Biochemist: The target is a CENP-V/GFA domain-containing protein from Pseudomonadota: MQTEKTLNGECLCGEVSWKMNGPYEFFGMCQCSRCRKVTGAAFATNLFVKPEQFVWLSGENNRGEFALPSPNTFGNAFCHNCGSRVPRQTSRGWMLLPLGSSIKSPNIKPTLVCPEDHTDWFTRLDEII

The starting design is an antibody Fv: VH: QVQLVQSGAEVKKPGSSVKVSCKASGYTFTTADISWVRQAPGQGLEYLGIIILLNDKTNYNEKFKGRVTITADKSTSTAYMELSSLRSEDTAVYYCARDFAFSEFPIALMAVWGQGTMVTVSS VL: DVVMTQSPLSLPVTLGQPASISCRSSQSLQLDRDISLLYWFQQRPGQSPRRLIYEASKRSSGVPDRFSGSGSGTDFTLKISRVEAEDVGVYYCMQAIQDPLTFGQGTKLEIK

Structure prediction before any mutation:
């Protein structure tokens, strides 16, 4: 099932779009402070795939990137037009996909990452919902 | 549970090589990096290098470059560290340690350690 | 290489009293304004190292709250508010800002 799935995504304005072919390697909900800063939310939902499973469909040249200095740096990629987070290749070589921008909502569950680093106003999803 | 189990103690002569294994269990092997650290008797910790299991890239401490080789066998979920041209100064406990590859940041760096492998180099 | 210097190298303490270990780096360990890539490890006699503190001040899971880390830039401190018998061992700081990863010399904590 997972090995046959294709997932498409795009930024808010649609200029940057992408495709991945399953299976994915890891899906995480990260609550660390850096993920909160790049999303402006209590967490980031990041899907990781191998580079050969990922294809830009449009707008690769419309992307901006930022990385903190030093090896193994945290970073972010965004659409120059609308500012939405878009995929980027991490320092470890994985493609990181912001799953909130998928066109279809896949029926998959994330693994909680960095729960100790949560904000005071958001501890656990099951306590809100 | 995530575990790293290392091979047993070895006694080697100067000039030979040793290959220490580190078998991982409790997780998908390619989702983490494996680092190697050693500790000479009564002394501190010294970093040897790392293998990134996604693409088998290695990065070695320059002090050991040319003598250390880190590899992995994905079919057995086992990482290896080989040290060649052994000297008496290489007598140490050798540890493997795990970092989680999908934290884009080294939050999980060396959070899980193997039990250590004593390597004795004596004439 | 980034040189990590610990002091003291030997730390005899009385049970129930505080202990403080200093770690100084030859270069800044700041990744950004908030994050220092400085780690503390505990090695009890006959055991593998155990990570106590990551990112200078954050306790690893299962580490008692009597352990705390502080500092930024080049100067860092590990504190034990009230030393217990199981705290005997050697404590190491480590930097992860630059390859190769480097450790301090270790601080041997003993009960006197």
């Amino acid at each position: 099932m997972q090995t046959e799935k294709t997932l498409n995504g795009e930024c808010l304005c649609g200029e940057v779009s992408w495709k991945m072919n399953g299976p994915y390697e890891f899906f995480g909900m990260c609550q660390c402070s850096r993920c909160r800063k790049v999303t402006g939310a209590a967490f980031a939902t990041n899907l990781f795939v191998k580079p050969e499973q990922f294809v830009w469909l449009s707008g690769e040249n419309n992307r901006g990137e930022f990385a903190l200095p030093s090896p193994n740096t945290f970073g972010n990629a965004f659409c120059h037009n609308c500012g939405s987070r878009v995929p980027r290749q991490t320092s470890r070589g994985w493609m990181l996909l912001p799953l909130g921008s998928s066109i279809k909502s896949p029926n998959i569950k994330p693994t909680l990452v960095c729960p100790e680093d949560h904000t005071d106003w958001f501890t656990r999803l099951d306590e809100i919902i | 549970q995530v575990q790293l189990v290392q091979s047993g103690a070895e006694v080697k002569k100067p000039g030979s090589s040793v290959k220490v294994s580190c078998k991982a269990s409790g997780y998908t092997f390619t989702t983490a990096d494996i680092s190697w650290v050693r500790q000479a008797p009564g002394q501190g910790l010294e970093y040897l290098g790392i293998i990134i299991l996604l693409n088998d890239k290695t990065n070695y401490n320059e002090k050991f470059k040319g003598r250390v080789t880190i590899t992995a066998d994905k079919s057995t979920s086992t990482a290896y560290m080989e040290l060649s041209s052994l000297r008496s100064e290489d007598t140490a406990v050798y540890y493997c340690a795990r970092d989680f590859a999908f934290s884009e940041f080294p939050i999980a760096l060396m959070a899980v350690w193997g039990q250590g492998t004593m390597v004795t180099v004596s004439s | 290489d980034v040189v990590m210097t610990q002091s003291p190298l030997s730390l005899p303490v009385t049970l129930g009293q505080p202990a403080s270990i200093s770690c100084r780096s030859s270069q800044s360990l700041q990744l950004d304004r908030d994050i220092s890539l400085l780690y503390w490890f505990q090695q009890r006699p006959g055991q593998s190292p155990r990570r106590l503190i990551y990112e200078a001040s954050k306790r690893s899971s299962g580490v008692p709250d009597r352990f705390s880390g502080s500092g930024s830039g080049t100067d860092f401190t590990l504190k034990i508010s009230r030393v217990e018998a199981e705290d005997v061992g050697v404590y190491y700081c480590m930097q992860a800002i630059q390859d190769p990863l480097t450790f301090g010399q270790g601080t041997k904590l003993e009960i006197k």

How does it sit?

Structural biologist: These structures and outcomes are all computed predictions, unverified by measurement. I number each chain sequentially and mark antibody residues HC or LC, for heavy or light chain; unmarked residues are the target's.

In CDR-H3, HC F102 lies against E25, F26, F48 and W94, and HC E104 pairs with R88. HC D33 and HC D99 both form salt bridges with R92. Further salt bridges join LC D34 to K37, LC E55 to R34 and LC K58 to D117.

Biochemist: LC I35, in CDR-L1, rests against R34. Is it true that LC I35→N would leave binding unaffected?

Structural biologist: No, predicted binding rises, making this variant the current lead. The asparagine hydrogen-bonds to S33 and R34, so a polar group seems to suit this spot. Framework residue LC Y54 gains a hydrogen bond to E116, and a backbone hydrogen bond to R92 shifts from HC S103 to HC D99.

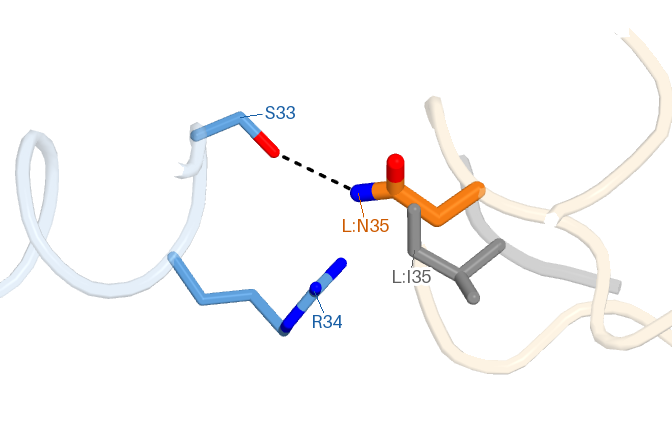
LC I35→N beside S33 and R34, with the old side chain gray, the new one orange and target residues blue. Only one of the repeated predictions is pictured each time, with dashes for its possible hydrogen bonds; some don't hold up in repeat predictions, and the text doesn't count them.

Biochemist: HC F105, in CDR-H3, contacts R34 and T73. Is HC F105→V something I'd regret ordering?

Structural biologist: Not really; modelled binding is about unchanged, and the current lead stays. Valine keeps the R34 contact but loses T73, and LC N35 loses its bond to R34. The ring appears dispensable.

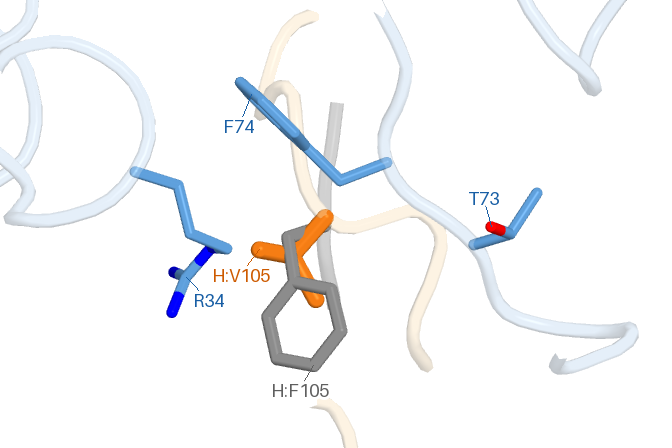
HC F105→V with R34, T73 and F74.

Biochemist: LC A96, in CDR-L3, just grazes S70. After LC A96→V, how well does the antibody bind?

Structural biologist: Probably about as well as before, so alanine stays. Valine finds no lasting contact, suggesting this position contributes little.

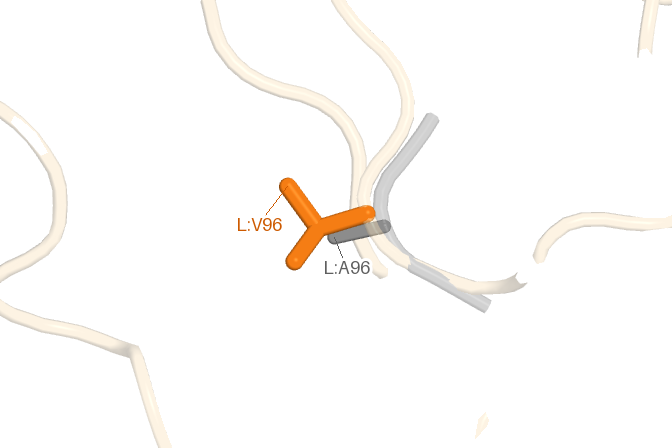
LC A96→V, with no target residue near enough to draw.

Biochemist: HC D33 in CDR-H1 pairs with R92, and HC I52 in CDR-H2 leans on it. Would HC D33→Q with HC I52→E compromise the hold?

Structural biologist: Yes, the predicted hold weakens. Glutamine hydrogen-bonds to R92 and lies against it, but the salt bridge is gone, and the new glutamate hardly reaches the arginine. Relocating the charge apparently fails to compensate, though neither mutation can be blamed alone.

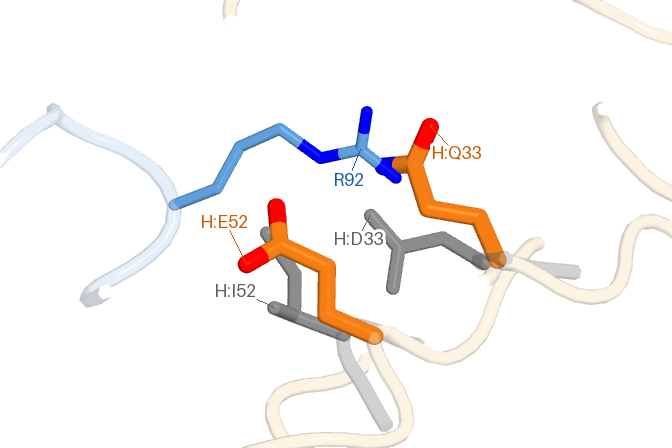
HC D33→Q and HC I52→E around R92.

Biochemist: HC N55, in CDR-H2, only brushes R92. Does HC N55→D improve binding?

Structural biologist: No, it makes computed binding worse. Aspartate settles against W94 without pairing with R92, which loses its packing with HC D33 and its backbone bond with HC D99. An unpaired charge beside an aromatic ring may be costly.

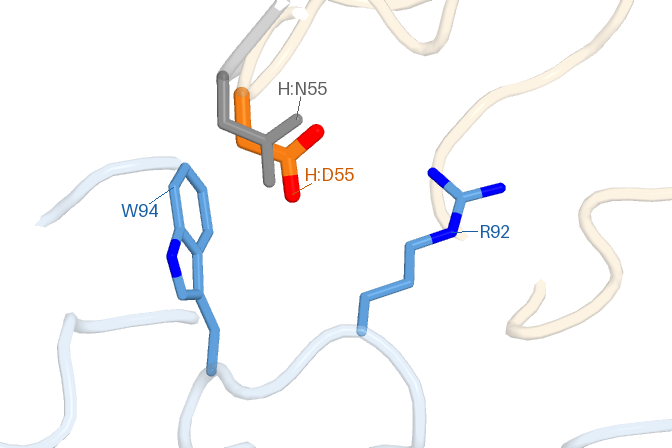
HC N55→D near R92 and W94, with the old binder overlaid on the new pose.

Biochemist: HC F100, in CDR-H3, touches F26 and makes a backbone hydrogen bond to R92. Would HC F100→S leave binding unaffected?

Structural biologist: Yes, essentially, in the prediction, so the current lead stands. Serine only skims R92, and both the F26 contact and the HC D99 backbone bond disappear. The contacts don't explain why that costs so little.

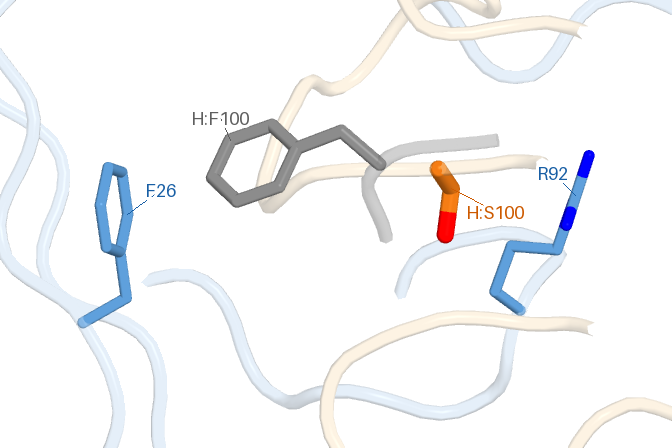
HC F100→S with F26 and R92.

Biochemist: LC E55, in CDR-L2, forms a salt bridge with R34. Would I regret ordering LC E55→D?

Structural biologist: Not really; expected binding is much the same, and glutamate stays. The shorter acid still pairs with R34, so length seems to have some leeway.

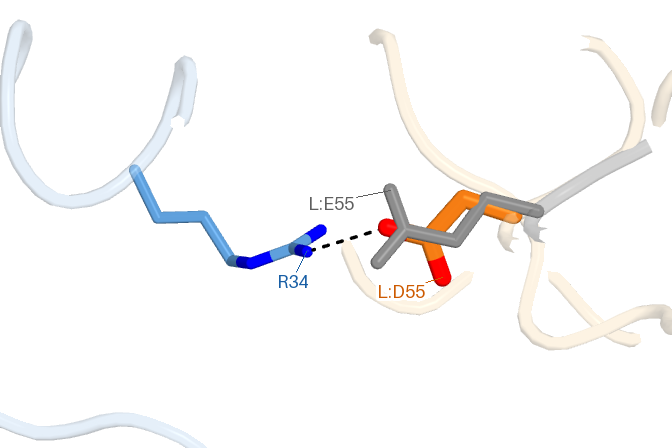
LC E55→D beside R34.

Biochemist: And after LC E55→W, replacing that same partner of R34, how well does it bind?

Structural biologist: Less well, the model predicts. Tryptophan lies against R34 but cannot form a salt bridge, while HC F102 loses E25 and HC E104 loses L96. Taken with the aspartate variant, this suggests the negative charge matters, although bulk may also hurt.

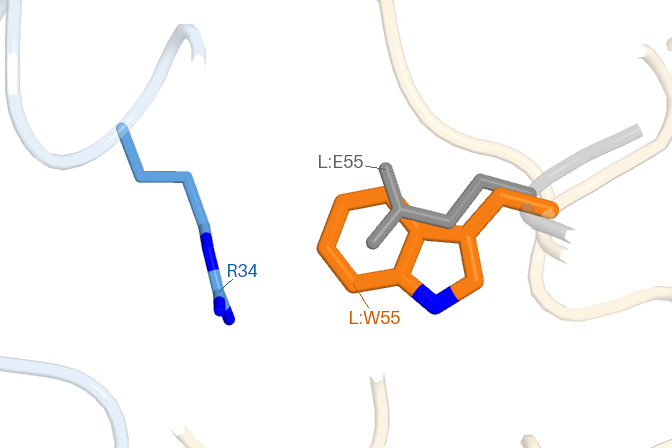
LC E55→W beside R34.

Biochemist: HC T30, in CDR-H1, makes glancing contact with W94. Would HC T30→I compromise the hold?

Structural biologist: Unlikely; the hold is predicted to tighten, and this becomes the current lead. Isoleucine nestles against W94, and neighbouring HC T31 now meets E25. A larger, nonpolar side chain probably covers the tryptophan ring better.

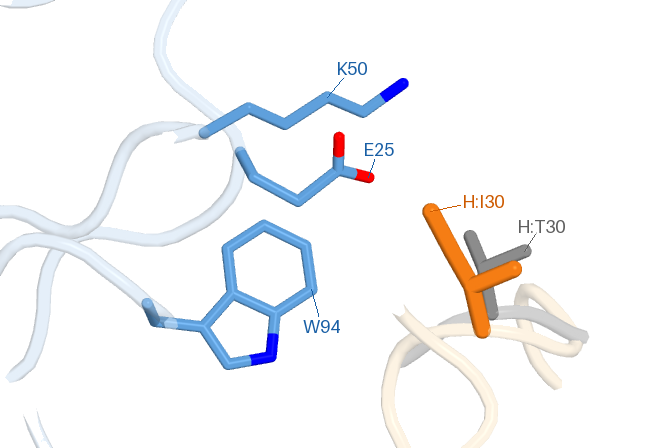
HC T30→I with E25, K50 and W94.

Biochemist: LC D32, in CDR-L1, sits against L68. Does LC D32→L improve binding?

Structural biologist: No, predicted binding worsens, even though leucine touches both L68 and R34. Heavy-chain contacts also shift, with HC T31 trading E25 for F26 and HC L54 trading G93 for R92. Aspartate may offer a useful negative charge near R34 and K37 even without a salt bridge.

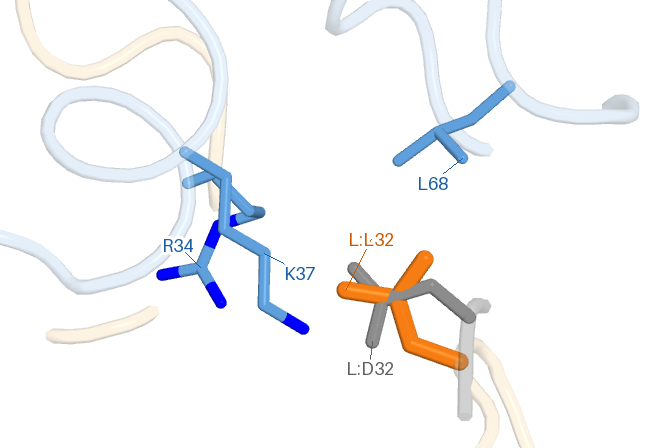
LC D32→L among R34, K37 and L68.

Biochemist: HC F102 contacts E25, F26, F48 and W94, while LC L31, in CDR-L1, contacts R34 and L68. Is it true that HC F102→L with LC L31→F would leave binding unaffected?

Structural biologist: No, modelled binding drops. HC L102 keeps only F26, whereas LC F31 retains its partners and adds S70, N72, T73 and F74. New salt bridges also join LC D32 to R34 and LC R51 to E116. Losing the heavy-chain ring may outweigh all that, but this variant doesn't separate the mutations.

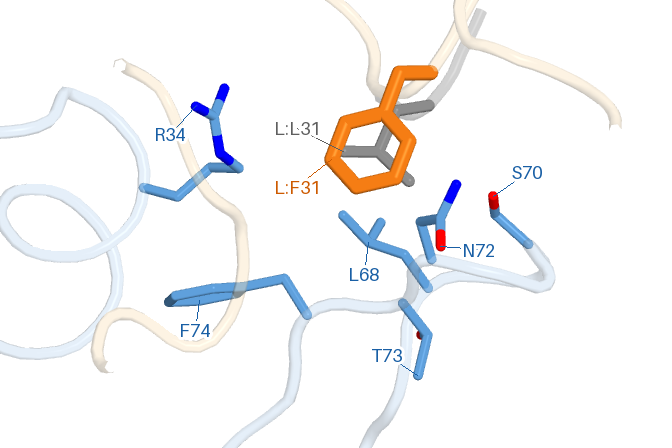
LC L31→F with R34, L68, S70, N72, T73 and F74.

Biochemist: Back to HC D33 and its salt bridge with R92. Is HC D33→Y something I'd regret ordering?

Structural biologist: Probably; predicted binding gets far worse. The model cannot place this variant reliably, so I can't describe new contacts. Both variants lacking this aspartate do worse, which suggests R92 needs its charge, and tyrosine may also be too large.

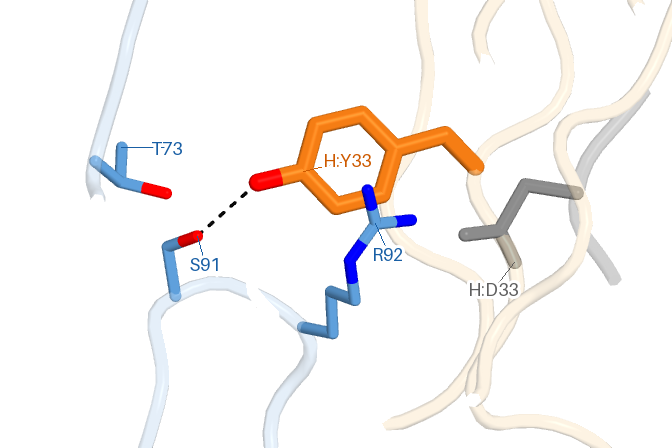
HC D33→Y with T73, S91 and R92.

Biochemist: In the current lead, HC A32 in CDR-H1 has no stable target contact, and HC F105 touches N72. After HC A32→G with HC F105→V, how well does it bind?

Structural biologist: Better than before, by prediction, so both mutations enter the current lead. Glycine has no stable contact either, and valine only grazes R34 and N72, so contacts don't account for the gain. The valine was neutral in an earlier background, hinting that glycine helps the loop adjust, but no variant tests glycine alone.

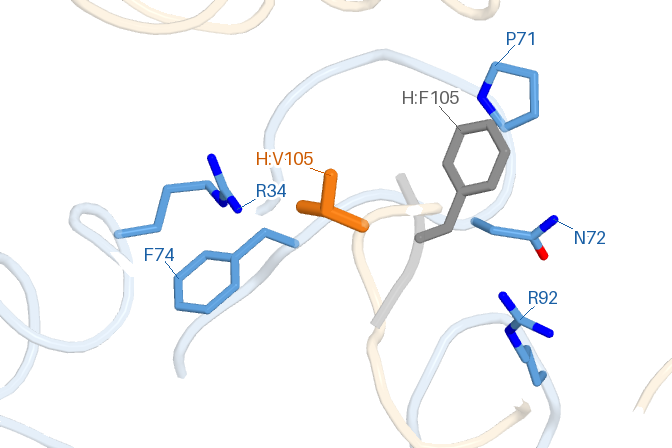
HC F105→V with R34, P71, N72, F74 and R92.

Biochemist: Given that light touch on R34 and N72, would HC V105→I compromise the hold?

Structural biologist: Unlikely; the computed hold stays about the same, and valine remains. Isoleucine makes fuller contact, with R34, T73 and F74, yet extra packing here seems to buy little.

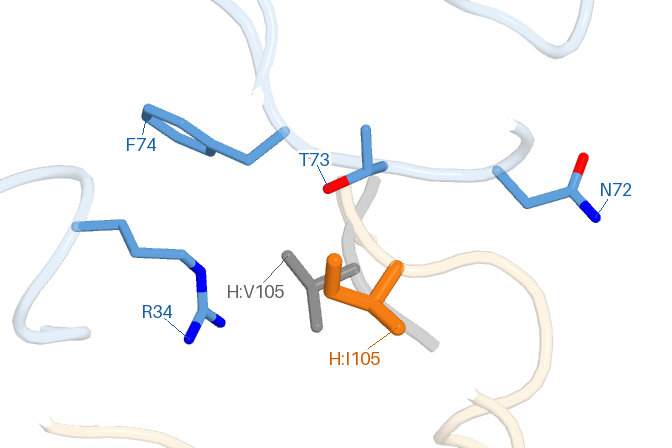
HC V105→I with R34, N72, T73 and F74.

Biochemist: HC F102 still lies against E25, F26, F48 and W94. Does HC F102→W improve binding?

Structural biologist: No, it makes predicted binding worse. Tryptophan touches the same residues, while HC T31 loses E25. That explains little, but since the leucine-containing variant also does worse, this aromatic patch may fit phenylalanine's size and shape best.

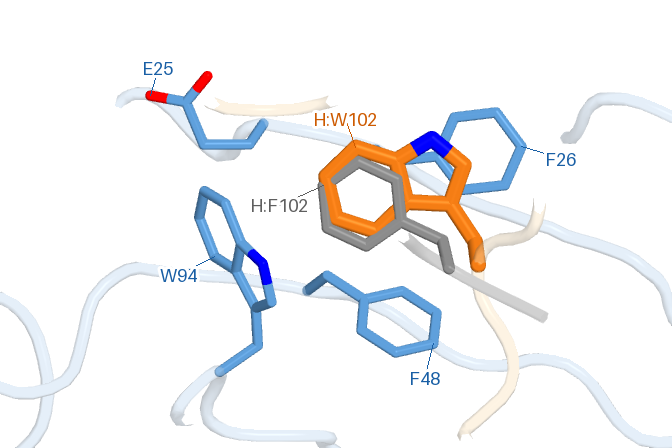
HC F102→W against E25, F26, F48 and W94.

Biochemist: HC D99, in CDR-H3, makes the other salt bridge with R92. Would HC D99→G leave binding unaffected?

Structural biologist: No, expected binding drops sharply. Glycine makes no lasting target contact, and LC L31 loses touch with R34. The missing salt bridge is the likely cause, perhaps compounded by a floppier loop.

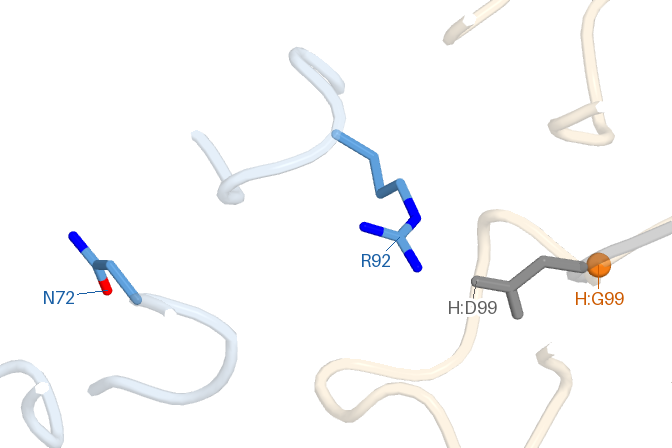
HC D99→G with N72 and R92.

Biochemist: Which design comes out best overall?

Structural biologist: The one carrying LC I35→N, HC T30→I, HC A32→G and HC F105→V. It is predicted to bind far better than the start, with a confidently modelled interface.

Its sequence is: VH: QVQLVQSGAEVKKPGSSVKVSCKASGYTFITGDISWVRQAPGQGLEYLGIIILLNDKTNYNEKFKGRVTITADKSTSTAYMELSSLRSEDTAVYYCARDFAFSEVPIALMAVWGQGTMVTVSS VL: DVVMTQSPLSLPVTLGQPASISCRSSQSLQLDRDNSLLYWFQQRPGQSPRRLIYEASKRSSGVPDRFSGSGSGTDFTLKISRVEAEDVGVYYCMQAIQDPLTFGQGTKLEIK

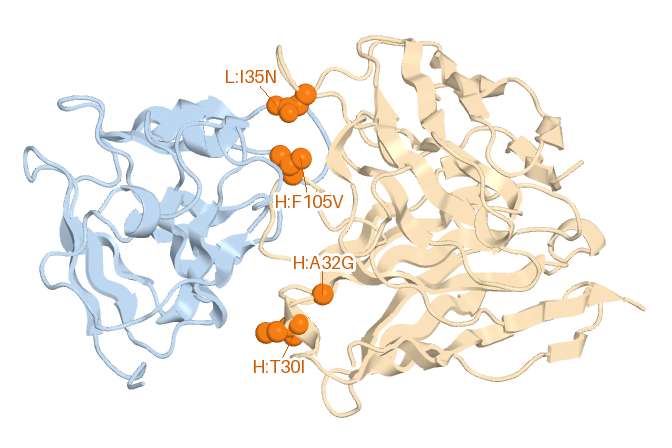
The final complex, with the target pale blue, the binder pale orange and side chains that differ from the start as orange spheres.

Biochemist: So what does this target want from a binder?

Structural biologist: Above all, the predictions favor aspartates at HC 33 and HC 99, both paired with R92. They also favor fitted hydrophobic cover for the aromatic patch: phenylalanine at HC 102 against F26, F48 and W94, and isoleucine at HC 30 against W94. Around S33, R34 and K37 they prefer polar or acidic groups, namely asparagine at LC 35, aspartate at LC 32 and either acid at LC 55. The salt bridges from HC E104, LC D34 and LC K58 persist, though no variant tests them.

HC 100, HC 105 and LC 96 tolerate the substitutions tried, and glycine at HC 32 is favored in company with valine at HC 105. The predictions argue against removing either acid from R92, replacing the light-chain acids near R34 with hydrophobic residues, placing aspartate at HC 55 or enlarging HC 102. Matching charge and shape appears to count for more than simply touching more of the target.